Client: The target is a NIPSNAP domain-containing protein from Hyphomicrobiales.

Target sequence: MYMRVTTFKVDPARLPELAQRVQDMKRLANVIPGLVSSHVAWRSDGHGTVVGIYESQERATAAVKRIQAMWGVMASLVTEAPRVDAYDVVAPMLAKD

Starting minibinder: SSDEVAERKAAALLELVAEVFLDFEDSDDPDPEAAAERAKERLERDAREIGFDSDAELEAVRDLLEEFLSSDGEEPDADFISKARERLQFLKAQ

A model of the two together, with the target as the first chain:
């Protein structure tokens, strides 16, 4: 398992537009090979985070061009360059069903 | 102001380039070089509609897409947006 954590910022006045863009981004995320889970969350002050978990680092690396383009589609909305932190060890905290 | 207009044009161009790239990546075309050429033609056509219509502007638009198409998936993602904004600011200076 491999985790990518991306932090971003948008103008708080444009949060409704962010919510619409997130709906549009679901289609693009669903076709990423090896993406196990992805969640986006944001605060009322415009700071947000995307957490993506991949089957492997190789899968995550292969997805980088698509991930970069997905942020490119958001270019007018983000107020600063998104920041990525990556983690090569992922430990699940919940028991499986 | 003219700086605000140029900044909005630059963001719109980056969004257009990104959408063209994503559509190209989702293509199942058996001839990827031909598909890449069609993507460049689409980008130039659509860039004209948003105000990038001089020869210098269209060449810079094509070069931006070429950087996208030739990228090897390097990190960090943040550099991509910053590089695109810098390239488009060069167009403002002309």
């Amino acid at each position: 398992m491999y985790m990518r954590v991306t932090t971003f910022k948008v103008d708080p006045a444009r949060l409704p537009e962010l919510a619409q863009r997130v709906q549009d981004m679901k289609r693009l995320a669903n076709v990423i090979p090896g993406l196990v889970s992805s969640h986006v969350a944001w605060r009322s002050d415009g700071h947000g985070t995307v957490v993506g978990i991949y089957e492997s680092q190789e899968r995550a690396t292969a997805a980088v061009k698509r991930i970069q383009a997905m942020w490119g589609v958001m270019a007018s909305l983000v107020t600063e360059a998104p920041r990525v932190d990556a983690y090569d060890v992922v430990a699940p905290m919940l028991a499986k069903d | 102001s003219s700086d605000e207009v140029a900044e909005r044009k630059a963001a719109a161009l980056l969004e257009l380039v990104a959408e063209v790239f994503l559509d190209f990546e989702d293509s199942d075309d058996p001839d990827p070089e031909a598909a890449a050429e069609r993507a460049k033609e689409r980008l130039e056509r659509d860039a004209r509609e948003i105000g990038f219509d001089s020869d210098a502007e269209l060449e810079a638009v094509r070069d931006l897409l070429e950087e996208f198409l030739s990228s090897d998936g390097e990190e960090p993602d943040a550099d991509f947006i910053s590089k695109a904004r810098e390239r488009l600011q060069f167009l403002k200076a002309q």

Consultant: Every structure and outcome here comes from computer prediction, and none is measured in an experiment.

Client: What happens with E75D, in a binder loop, together with F80H in helix 4?

Consultant: The starting design has no reliable placement on the target, so neither old residue has known contacts. The pair gives a predicted loss. The variant is also unplaced, which leaves no contacts to explain the result.

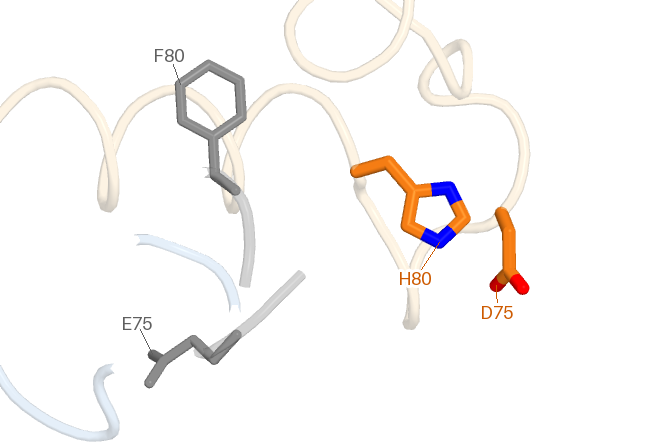
E75D and F80H, with old side chains gray and new ones orange; target residues would be blue, but none is near enough to show. Only one of the repeated predictions is pictured each time, with dashes for its possible hydrogen bonds; only those that persist from model to model count as bonds in the text.

Client: And F21I with F68S, in helices 1 and 3, where contacts are likewise unknown?

Consultant: A predicted loss. Two aromatic rings go at once, but with no dependable docking I cannot say which matters.

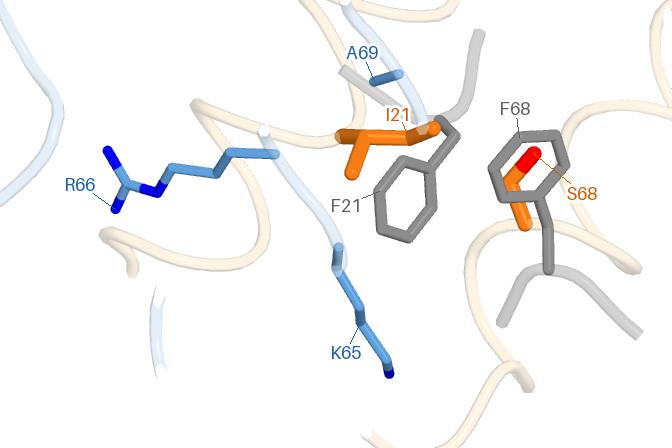
F21I and F68S beside target K65, R66 and A69.

Client: What about L22N and F68I, in those same helices?

Consultant: These also come out as a predicted loss. Asparagine puts a polar group where a hydrophobic one was, though the binder's position is too uncertain to blame that.

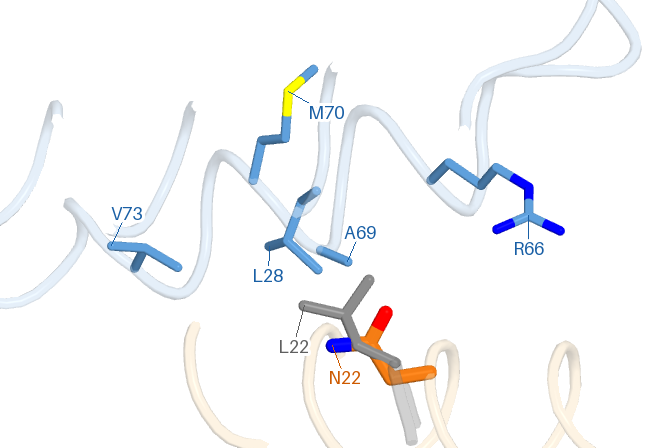
L22N with target L28, R66, A69, M70 and V73.

Client: Suppose both side chains grow, with A18R in helix 1 and F80W in helix 4?

Consultant: The prediction is a loss, and the added bulk brings no settled interface.

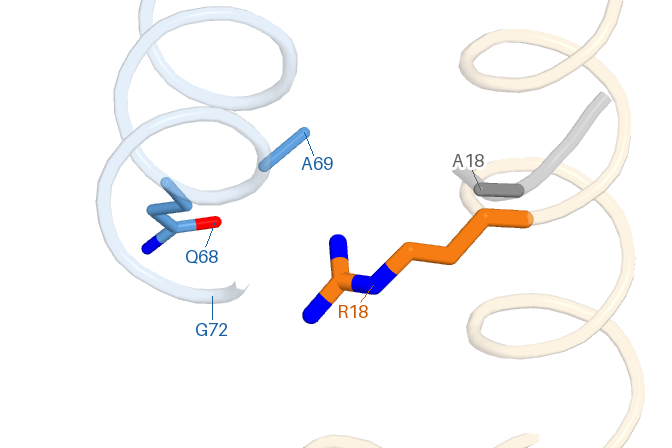
A18R near target Q68, A69 and G72.

Client: How does E75K fare alongside A78S, at the start of helix 4?

Consultant: Reversing the loop's charge and adding a hydroxyl nearby yields a predicted loss, again without trustworthy contacts.

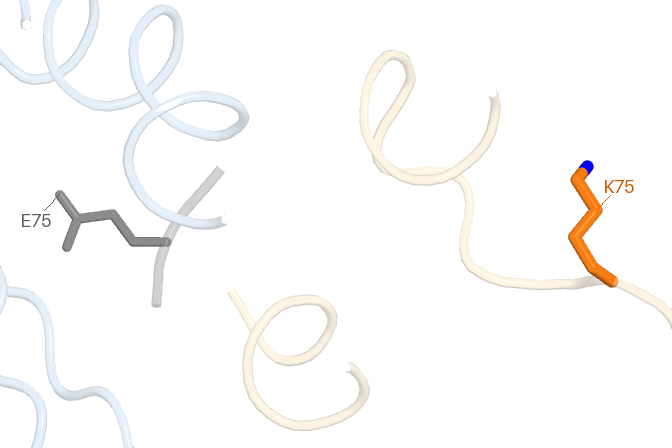
E75K, with no target residue in range.

Client: What of F21T and E25Q, a turn apart on helix 1?

Consultant: Removing that ring and that negative charge is a predicted loss. The binder remains unplaced, so the cause is unclear.

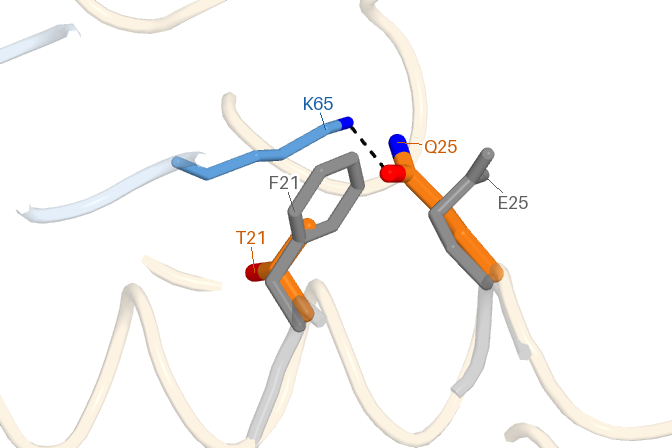
F21T and E25Q with target K65.

Client: And E15K in helix 1, paired with E75F?

Consultant: One glutamate becomes positive and the other aromatic, for a predicted loss. No credible binding arrangement emerges.

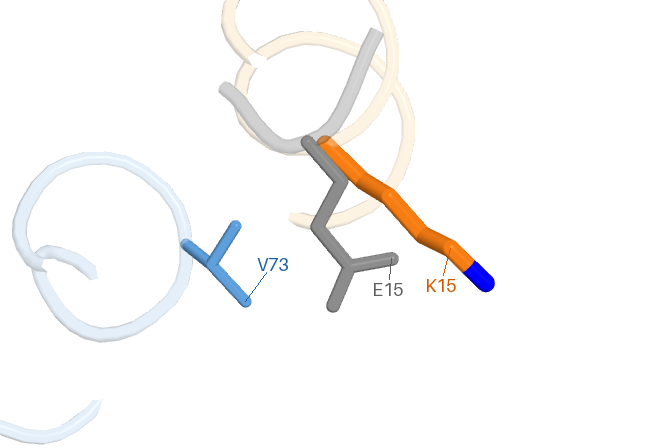
E15K near target V73.

Client: What do F21Q and D26N in helix 1 do with S70T in helix 3?

Consultant: Together they produce a predicted loss, and there is no firm interface from which to separate their effects.

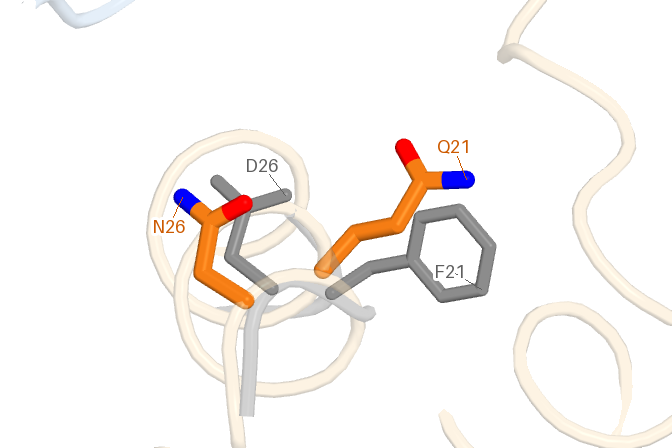
F21Q and D26N, with no target residue close enough to draw.

Client: How about L69V in helix 3 with E75R?

Consultant: This is a predicted loss with uncertain docking, so the starting design is still the incumbent. Each variant changing E75 has fared worse, but always with a second substitution, which prevents a verdict on the glutamate itself.

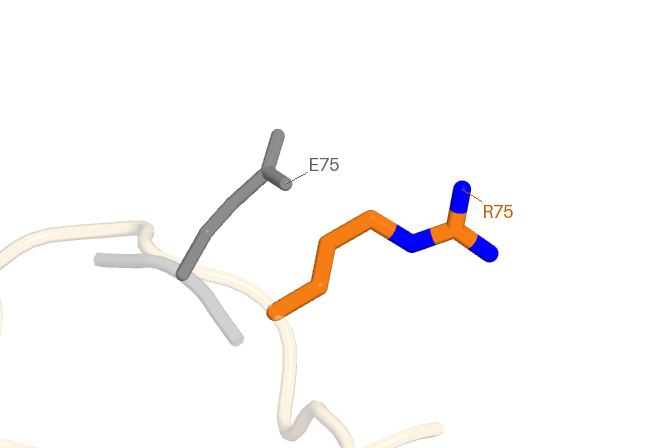
E75R, shown without any nearby target residue.

Client: What does I81L do alone, in helix 4?

Consultant: Swapping this isoleucine for its isomer leaves the prediction essentially unchanged. The binder still finds no definite position, and the incumbent stays.

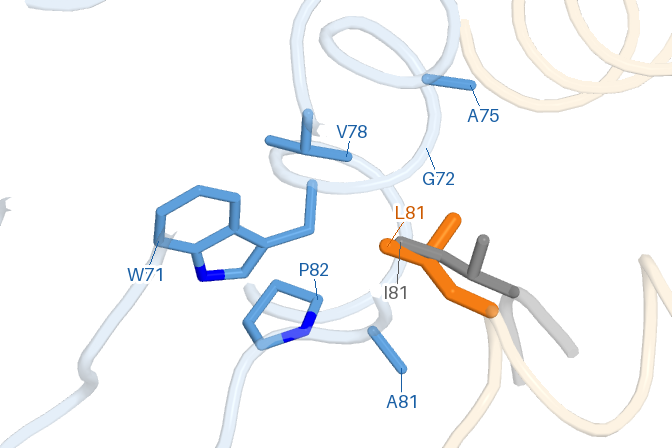
I81L among target W71, G72, A75, V78, A81 and P82.

Client: And I81L combined with L22F in helix 1?

Consultant: Neither old residue has an established partner. The combination is a predicted gain and becomes the incumbent, now with a defined interface. Binder F22 nestles against target L28, V31, I32, R66 and M70, while binder L81 meets target W71, A75 and P82.

Both patches are largely hydrophobic, and the broad phenylalanine ring plausibly fills its site better than leucine or asparagine can. Since I81L alone changes little, L22F appears to make the difference, although it may need L81 alongside it.

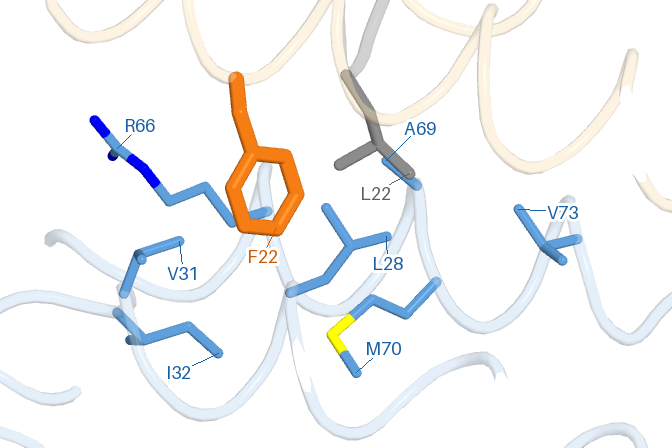
L22F surrounded by target L28, V31, I32, R66, A69, M70 and V73.

Client: From that incumbent, what about F21V with L88H in helix 4?

Consultant: Binder F21 rests against target K65 and A69, and L88 has no consistent partner. The result is a predicted gain, so both are kept. V21 retains the A69 contact, and H88 reaches target S76. Elsewhere, binder A18 picks up target A69 and binder L81 picks up target A81, while binder P76 leaves target P82.

A smaller residue at 21 may let helix 1 settle closer, or histidine may suit the polar serine; the pair cannot tell us which. The earlier losses involving position 21 carry other substitutions and lack this interface, so they do not decide it.

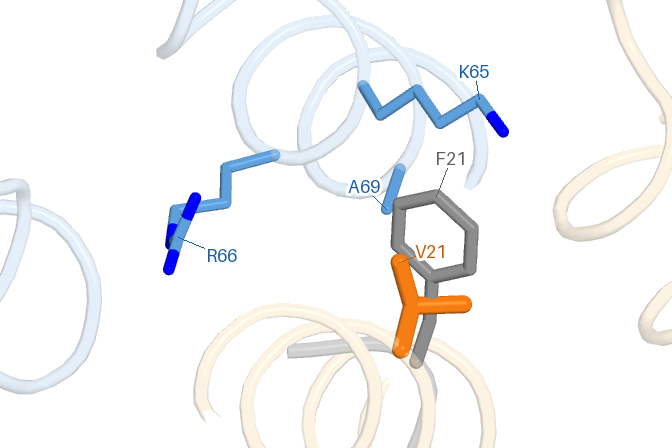
F21V beside target K65, R66 and A69.

Client: What does V20L do in helix 1?

Consultant: V20 makes no lasting contact with the target. The substitution brings a predicted gain and is carried forward. L20 makes none either, though binder E15 now touches target M25. The contacts do not really explain this; leucine favors a helix more than valine does, so an effect within the binder is possible.

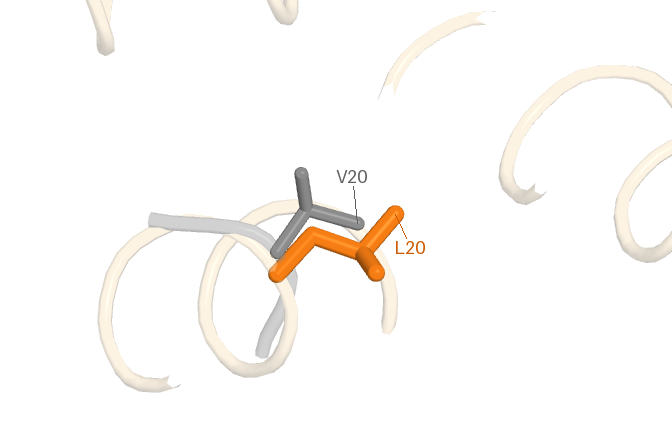
V20L, with no target residue near enough to appear.

Client: And D77L, in the loop before helix 4?

Consultant: Binder D77 only grazes target A81. Leucine there is a predicted loss, and the incumbent stands. L77 does lie against target W71, P82 and V84, and binder V21 and A78 gain contacts with target K65 and A81, respectively. However, binder E75 loses its salt bridge to target R4, E74 its backbone hydrogen bond with target Q68, and E15 its contact with target M25. The new hydrophobic packing may pull the loop away from polar interactions that are worth more.

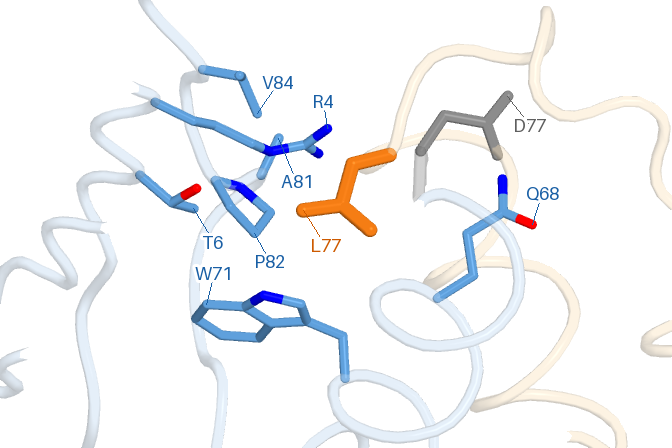
D77L with target R4, T6, Q68, W71, A81, P82 and V84.

Client: What about E15L together with D29E in a loop and E49R in helix 2?

Consultant: Binder E15 lies against target D24 and M25, its negative charge close to that of D24. D29 and E49 have no regular target partners. The three give a predicted gain and all enter the incumbent.

L15 still touches D24, now without the repulsion, while E29 and R49 stay out of the interface. Binder E19, V21 and P76 gain contacts with target L28, K65 and P82, respectively. Gone are the salt bridge from binder E25 to target K65, the E74 backbone bond with target Q68, and the L81 contact with target A81. Relief of the charge clash is a plausible reason for the gain, but no variant isolates E15L.

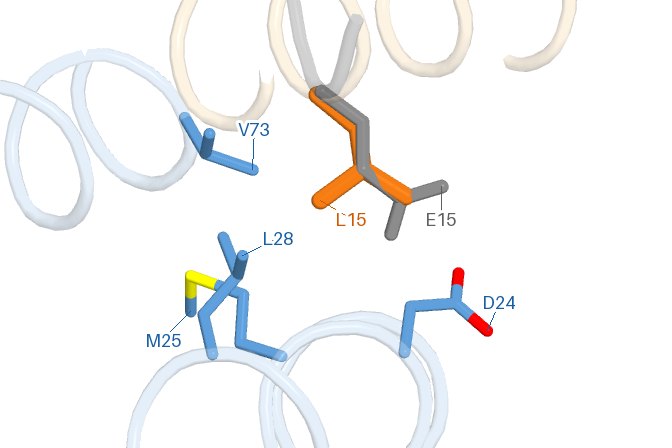
E15L near target D24, M25, L28 and V73.

Client: How does E74W fare in the loop?

Consultant: Binder E74 now has a backbone hydrogen bond with target R4. Tryptophan leads to a predicted loss and is not kept. The bond disappears, and the large ring merely brushes target V64 and Q68. Binder L81 also shifts off target W71 toward V78 and A81. The variant seems to give up useful contacts without finding a pocket for its ring.

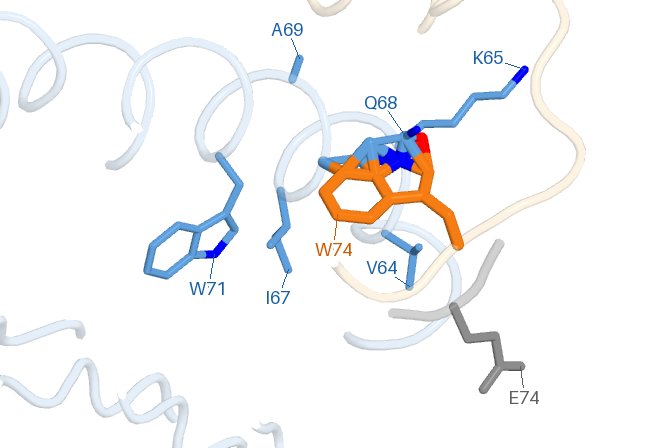
W74 replacing E74, with target V64, K65, I67, Q68, A69 and W71.

Client: And F80L, in helix 4?

Consultant: Binder F80 leans on target Q68. Here the predicted gain is large, and the variant becomes the incumbent. L80 has no persistent target contact, but binder F68 now packs against target Q68, and binder L15 against target V73. Removing the ring may let the neighboring helices seat better. That would fit the earlier losses with F80H and F80W, which both keep a ring, although those are paired substitutions in an unplaced binder.

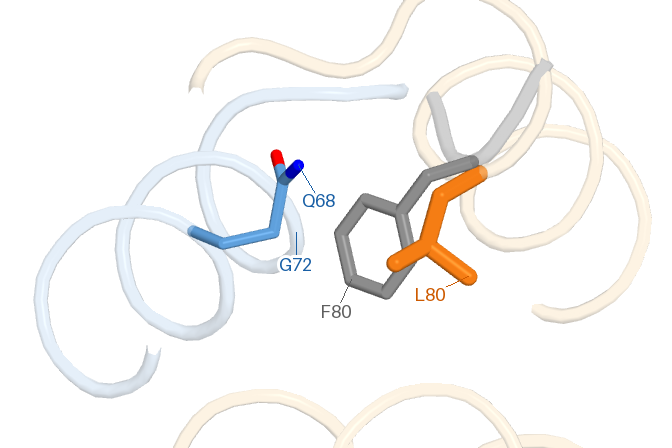
F80L beside target Q68 and G72.

Client: What happens with E19R in helix 1 and H88N?

Consultant: Binder E19 forms a salt bridge with target R27 and touches L28, while binder H88 rests on target S76. A large predicted loss follows, so neither substitution is kept. The variant no longer docks convincingly. Arginine at 19 would face another positive charge in R27, a likely penalty, but losing the histidine could contribute too.

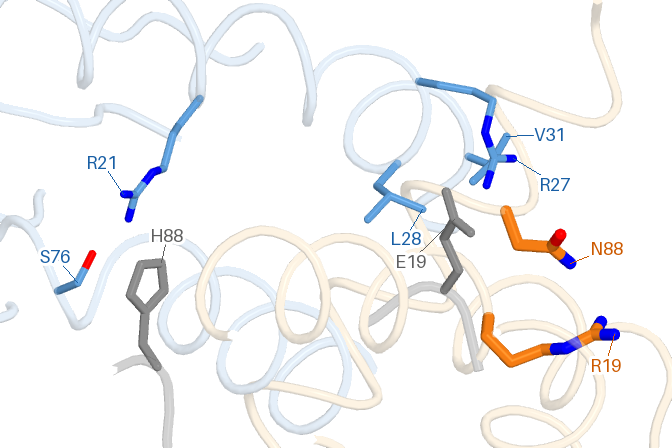
E19R and H88N overlaid on the earlier design's pose, with target R21, R27, L28, V31 and S76.

Client: What about A18I, also in helix 1?

Consultant: Binder A18 sits against target A69. Isoleucine causes a large predicted loss, leaving the incumbent in place. I18 touches target L28, A69, M70 and V73, and binder F68 gains target G72, but binder E7 loses its hydrogen bond to target S76. Despite the added contacts, the branched side chain may wedge helix 1 out of its preferred position. The earlier loss involving A18R is compatible with a need for something small, though it cannot establish one.

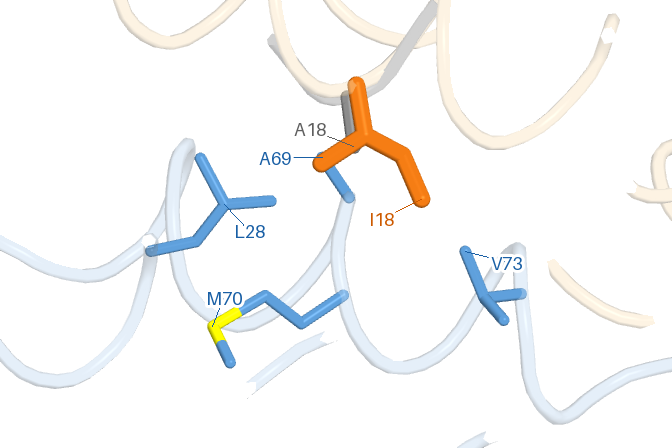
A18I among target L28, A69, M70 and V73.

Client: Which design is best overall?

Consultant: The incumbent from the F80L variant, a large predicted gain over the start with a confidently modelled interface. It carries E15L, V20L, F21V, L22F, D29E, E49R, F80L, I81L and L88H.

Final sequence: SSDEVAERKAAALLLLVAELVFDFEDSDEPDPEAAAERAKERLERDARRIGFDSDAELEAVRDLLEEFLSSDGEEPDADLLSKARERHQFLKAQ

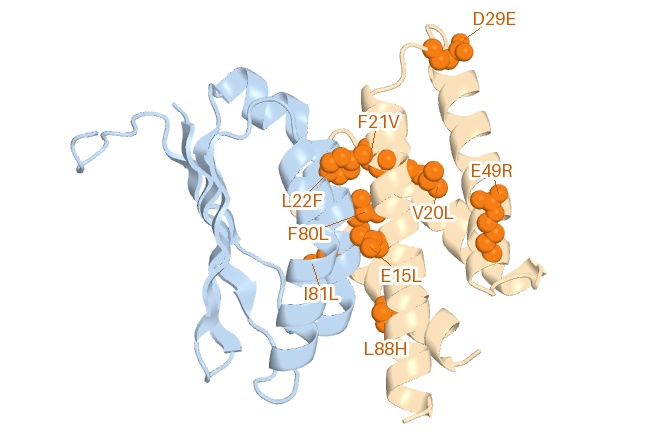
The final complex, with the target pale blue, the binder pale orange and side chains that differ from the start as orange spheres.

Client: So what does this target want from a binder?

Consultant: The predictions favor hydrophobic packing along its helices, bordered by complementary charges. On binder helix 1, they favor an aromatic F22 against target L28, V31, I32 and M70, leucines at 14 and 15 against target V73, and compact A18 and V21 over target A69. Acidic binder residues meet the target's arginines: E7 with R14 and R21, E19 with R27, and E25 and D26 with R66.

Further along, binder F68 covers target Q68 and A69, and binder P76 and L81 pack against target W71 and P82. On helix 4, A84, R85 and H88 meet target G72, A75 and S76, respectively. Many of these contacts are seen in the model without being tested individually. Leucine is favored at binder positions 20 and 80, apparently through indirect effects.

The predictions argue against extra bulk at binder position 18, a ring at 80, and large hydrophobic replacements for the loop's E74 and D77. More tentatively, they disfavor a negative charge facing target D24 or a positive one facing target R27. Added contact is not enough in itself: here the predictions favor side chains that fit while leaving the rest of the interface seated.